# Designing a minibinder for a putative Legionellaceae integrase domain

The target is a putative integrase N-terminal domain-containing protein from Legionellaceae.

Target sequence: MRKYSLRQTANRYLKTDNRGSFKNKKHRTFVIHKMIDDLFIIGNVPSCWNALKIAHIQQLVQYWQKQKIKPATIMRYMTVIRDFLNNITWLFTIFFKLLFK

Starting binder: NEELEEYLELAEEYDDPADMADLLLVLIPEVGSPEANREYNEFMERLQAEAGQMSPEEIVRRQKEFLREVIEKAEAQ

All structures and effects on binding described here are computed, not measured.

## Helix 3 and the end of helix 2

Step 1. What happens when binder Met44 (helix 3) changes to Leu and Glu69 (helix 4) to Gln?

Prediction: The pair stabilizes the modelled complex and enters the working design. Met44 had no lasting contact, whereas Leu44 rests against target Ile54 and Phe95, suitable partners for a branched hydrophobic side chain. Position 69 makes no steady contact either way.

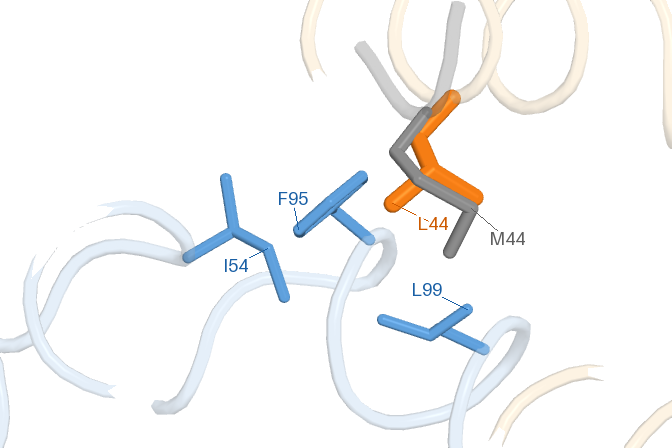
Met44 to Leu near Ile54, Phe95 and Leu99, with the old side chain gray, the new one orange and target residues blue. Each close-up shows one of several predicted models, with close polar atoms joined by dashes; the text follows the consensus of the predictions, so the two can differ.

Step 2. How do Glu30 to His (helix 2) and Glu39 to Asp (helix 3) fare?

Prediction: Computed binding goes down, so both are dropped. Glu30 hydrogen-bonded to target Gln65, which histidine only grazes, and the binder shifts. Position 39 has no steady contact, but its share of the effect is unknown.

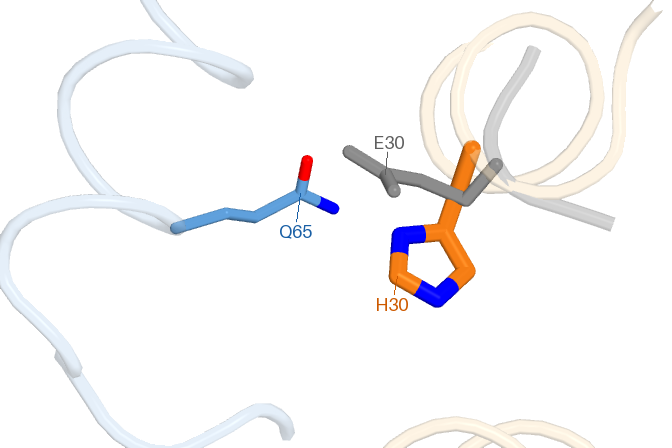
Glu30 to His beside target Gln65, with the old binder laid onto the new pose.

Step 3. What if Leu44 returns to Met while Gln69 stays?

Prediction: The calculation disfavors the reversal, and Leu44 remains. Methionine loses target Phe95 and merely brushes Ile54 and Leu99. This isolates leucine's benefit, which probably comes from firmer hydrophobic packing.

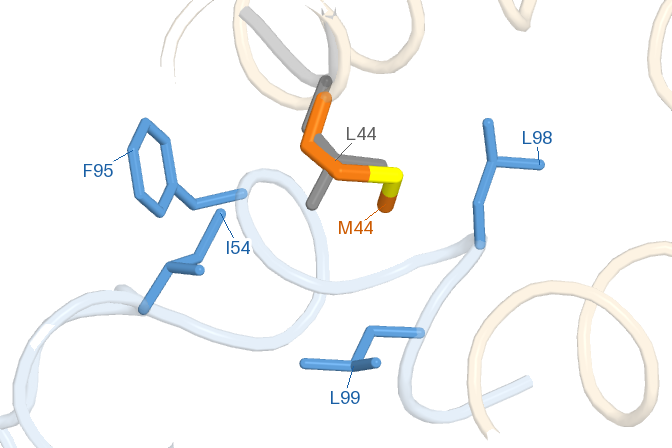
Leu44 to Met near target Ile54, Phe95, Leu98 and Leu99.

## Helices 1 and 2 against the target's helices

Step 4. What follows from Glu3 to Leu (helix 1) with Leu25 to Trp (helix 2)?

Prediction: The pair is predicted to destabilize the complex and is rejected. Leu3 gives up glutamate's contact with target Pro71 and its hydrogen bond to the Ala72 backbone. Trp25 keeps leucine's partners, target Ile57 and Met78, and adds Ile54 and Gln58, so wider contact does not guarantee improvement.

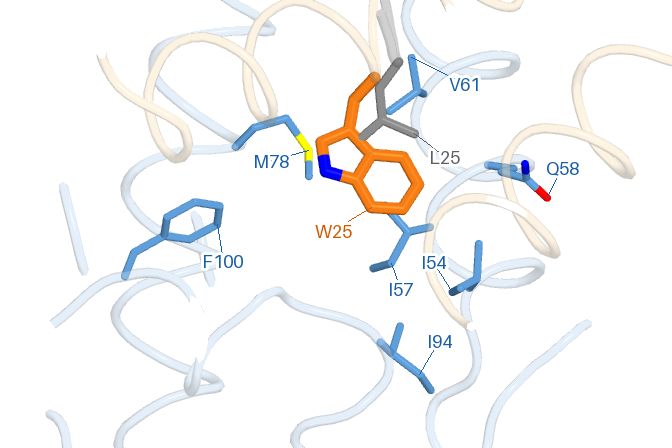
Leu25 to Trp among target residues including Ile54, Ile57, Gln58 and Met78.

Step 5. And Glu3 to Val alone?

Prediction: Computed binding falls, so Glu3 stays. Valine still touches target Pro71, but its side chain cannot hydrogen-bond to the Ala72 backbone. Leucine also lacked that bond, suggesting it matters in this pose.

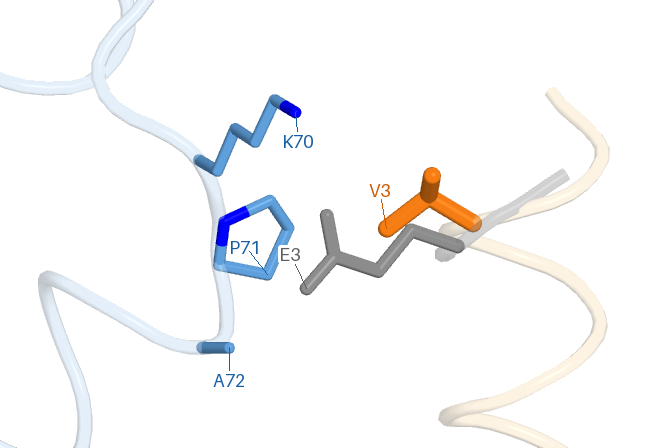
Glu3 to Val near target Lys70, Pro71 and Ala72.

Step 6. What comes of Val26 to Leu (helix 2) with Leu67 to Phe (helix 4)?

Prediction: The calculation strongly disfavors the pair, and neither is kept. Val26 sat against target Pro71 and Ile74, its backbone hydrogen-bonded to Gln65, while Leu67 had no steady target contact. The variant has no reliable binding arrangement, so the cause remains open.

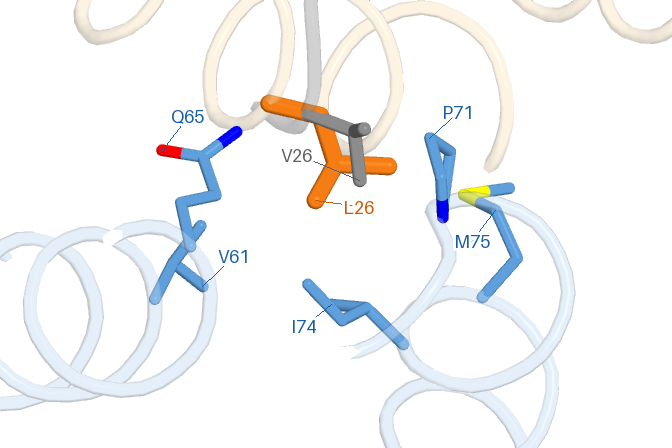
Val26 to Leu near target Val61, Gln65, Pro71, Ile74 and Met75.

Step 7. How about Tyr14 to Gln, in the loop before helix 2, with Leu23 to Asn within that helix?

Prediction: Computed binding drops sharply, and both are discarded. Leu23 lay against target Met75 and Tyr14 grazed it; now the binder cannot be placed with confidence. Smaller polar side chains plausibly cover methionine poorly, though neither mutation is tested alone.

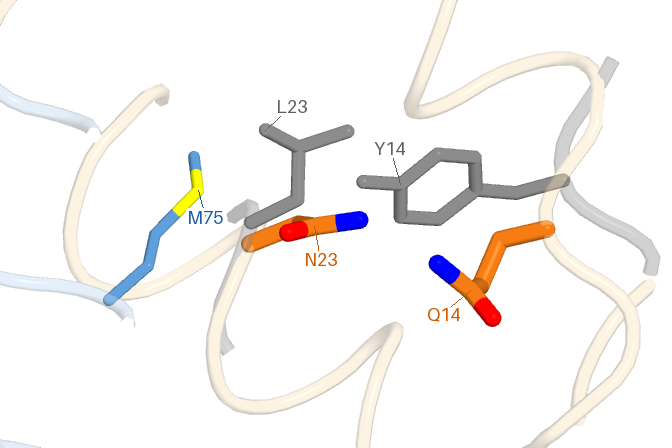
Leu23 to Asn and Tyr14 to Gln around target Met75.

Step 8. What does Pro29 to Val do in helix 2?

Prediction: It greatly stabilizes the modelled complex and joins the working design. Proline touched target Gln62 and Gln65; valine meets Gln58, Val61 and Gln62. The binder shifts, bringing its Glu6 and Leu10 onto target Pro71. Valine offers Val61 a hydrophobic partner and restores the backbone NH that proline lacks, which may let the helix settle better.

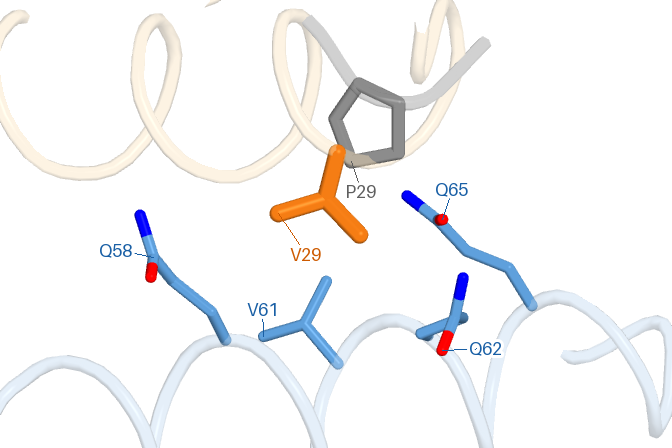
Pro29 to Val near target Gln58, Val61, Gln62 and Gln65.

Step 9. What is the effect of Ala18 to Gln with Val26 to Phe, both in helix 2?

Prediction: The pair is disfavored by the calculation and set aside. Gln18 retains target Arg82 and adds Phe96, while Phe26 reaches beyond Val61 and Ile74 to Met75 and Met78. However, the binder moves, separating its Asp22 from Met78 and its Leu25 from Ile54. The added bulk may displace neighboring contacts.

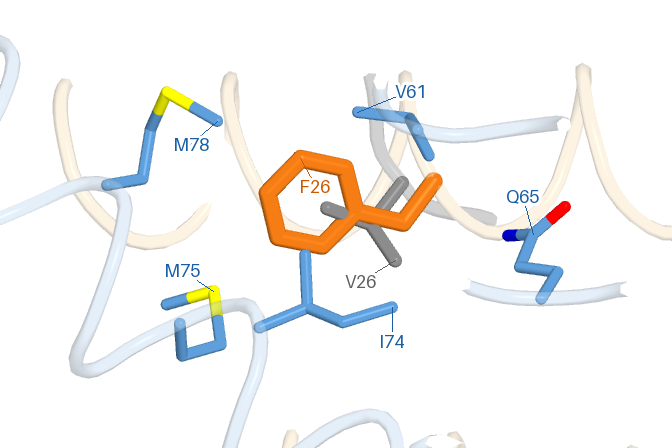
Val26 to Phe near target Val61, Gln65, Ile74, Met75 and Met78.

Step 10. What about Ala18 to Leu with Leu25 to Glu?

Prediction: Computed binding goes down steeply, and the working design stands. Position 18 trades target Arg82 for Phe96. Position 25 leaves Ile54, Ile57 and Gln58 for Phe95. A charge facing this largely hydrophobic patch is a likely cost, although Leu18 may contribute.

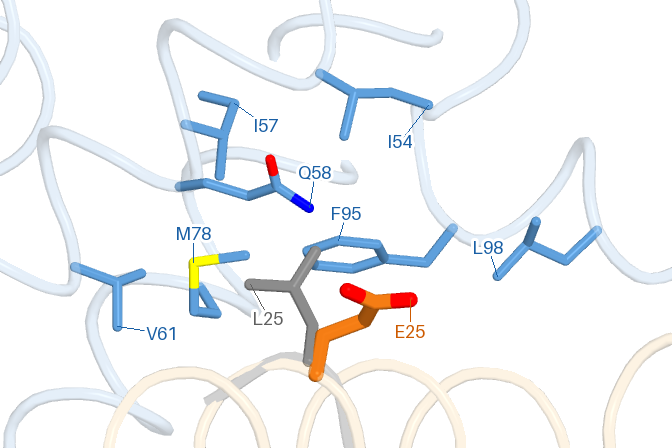
Leu25 to Glu among target residues including Ile54, Ile57, Gln58 and Phe95.

## The target's C-terminal tail and the interface rim

Step 11. How do Leu47 to Met and Gln48 to Ser fare in helix 3?

Prediction: Computed binding is about level, and neither is adopted. Met47 brushes target Leu99, where leucine had no steady contact. Ser48 swaps a glancing contact with Leu98 for one with Lys101. These peripheral contacts seem to count for little.

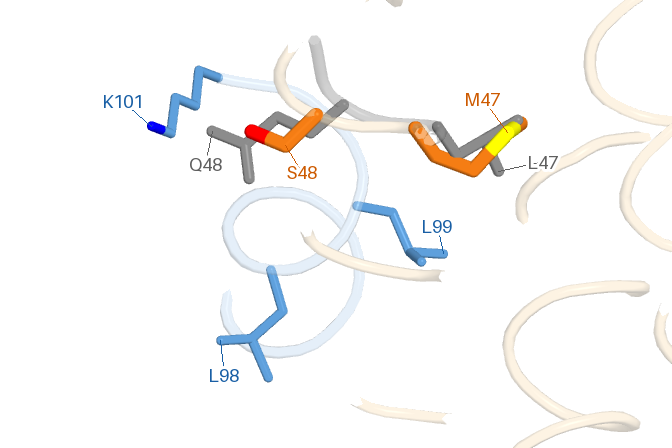
Gln48 to Ser and Leu47 to Met near target Leu98, Leu99 and Lys101.

Step 12. What happens with Pro17 to Val, early in helix 2?

Prediction: The calculation is indifferent, so Pro17 stays. Valine gains a hydrophobic contact with target Phe100 that proline lacked. Unlike position 29, this site lies where a helix begins, a place proline generally suits.

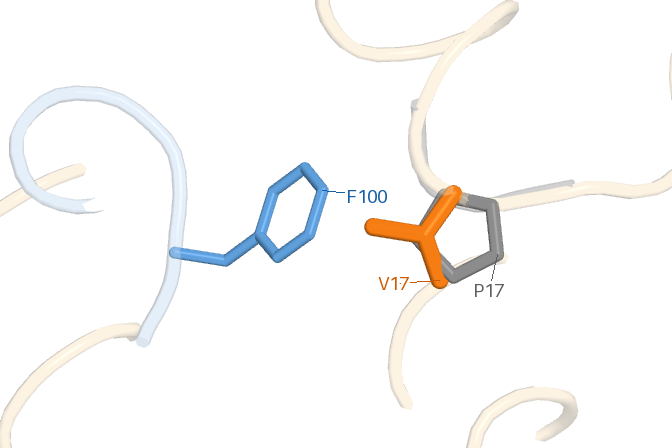
Pro17 to Val beside target Phe100.

Step 13. And Gln48 to His?

Prediction: Modelled stability hardly changes, and Gln48 is retained. Glutamine only skimmed target Leu98, whereas histidine lies along Leu98 to Lys101 and hydrogen-bonds to the tail's backbone. The contacts do not explain the lack of gain; perhaps the tail is flexible and costly to pin down.

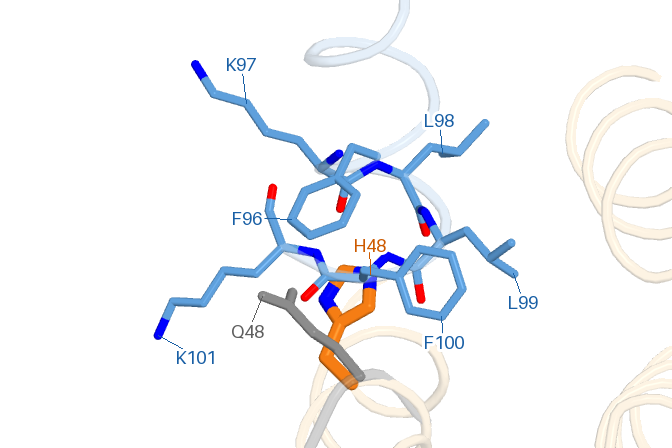
Gln48 to His along target Phe96 to Lys101.

Step 14. What does Ala18 to Ile do by itself?

Prediction: It is neither favored nor disfavored, so Ala18 remains. Isoleucine keeps target Arg82 and adds Phe100, but binder Asp19 loses its salt bridge to Arg82. These changes may cancel.

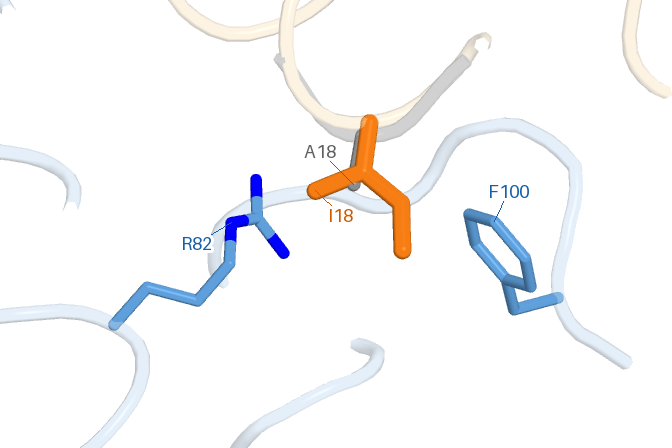
Ala18 to Ile near target Arg82 and Phe100.

Step 15. What follows from Glu30 to Tyr?

Prediction: Computed binding holds steady, and the mutation is not carried forward. Tyrosine loses glutamate's side-chain hydrogen bond to target Gln65 but preserves the packing and backbone bond. Binder Tyr7 gains a hydrogen bond to Gln65, possibly compensating.

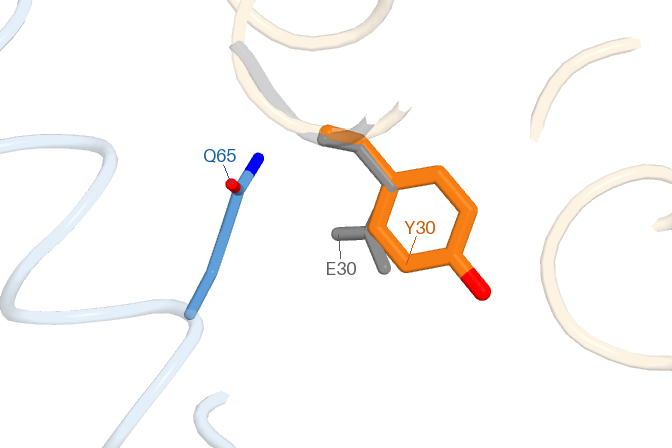
Glu30 to Tyr beside target Gln65.

Step 16. How does Ala21 to Ser fare in helix 2?

Prediction: The modelled complex is about as stable as before, and Ala21 stays. Serine touches target Leu99, where alanine had no lasting contact, but a small polar group probably offers leucine little.

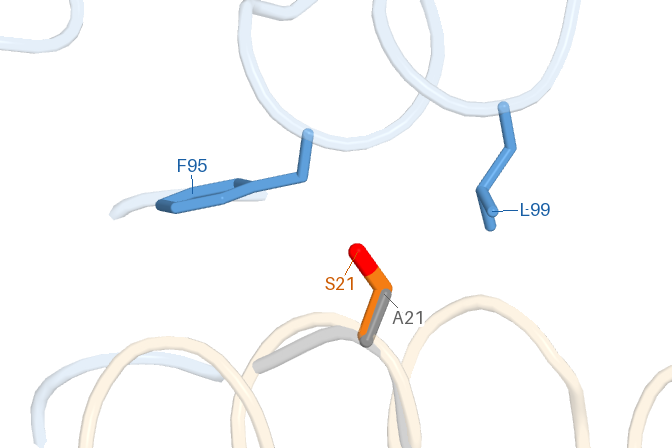
Ala21 to Ser near target Phe95 and Leu99.

## What this target wants from a binder

The best design comes from step 8 and carries Met44 to Leu, Glu69 to Gln and Pro29 to Val. It has a confidently modelled interface and far better predicted binding than the starting binder.

Final binder: NEELEEYLELAEEYDDPADMADLLLVLIVEVGSPEANREYNEFLERLQAEAGQMSPEEIVRRQKEFLRQVIEKAEAQ

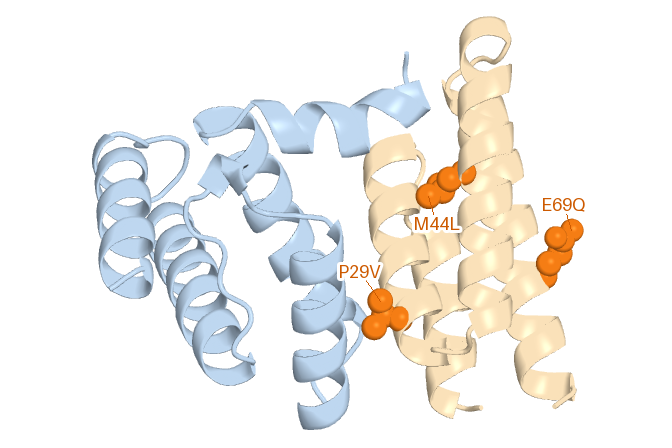
The final complex, with the target pale blue, the binder pale orange and side chains that differ from the start as orange spheres.

The predictions favor an interface carried by binder helix 2, with moderately sized hydrophobic side chains: Leu23 on target Met75, Leu25 on Ile54 and Ile57, Val26 on Val61 and Ile74, and especially Val29 against Gln58, Val61 and Gln62. Binder Glu6, Tyr7 and Leu10 cover target Pro71, and Tyr14 meets Met75. At the edges, acidic binder Asp19 and Asp22 pair with target Arg82, while glutamate or tyrosine at position 30 lies against Gln65. Leu44 and Glu3 were preferred before the shift in step 8, though neither makes steady contact in the final model.

The calculations argue against proline at binder position 29. They also caution against polar replacements at 23 and 25 and extra bulk at 25 and 26, although that evidence comes from paired mutations. Added contacts with the target's C-terminal tail bring no clear predicted gain.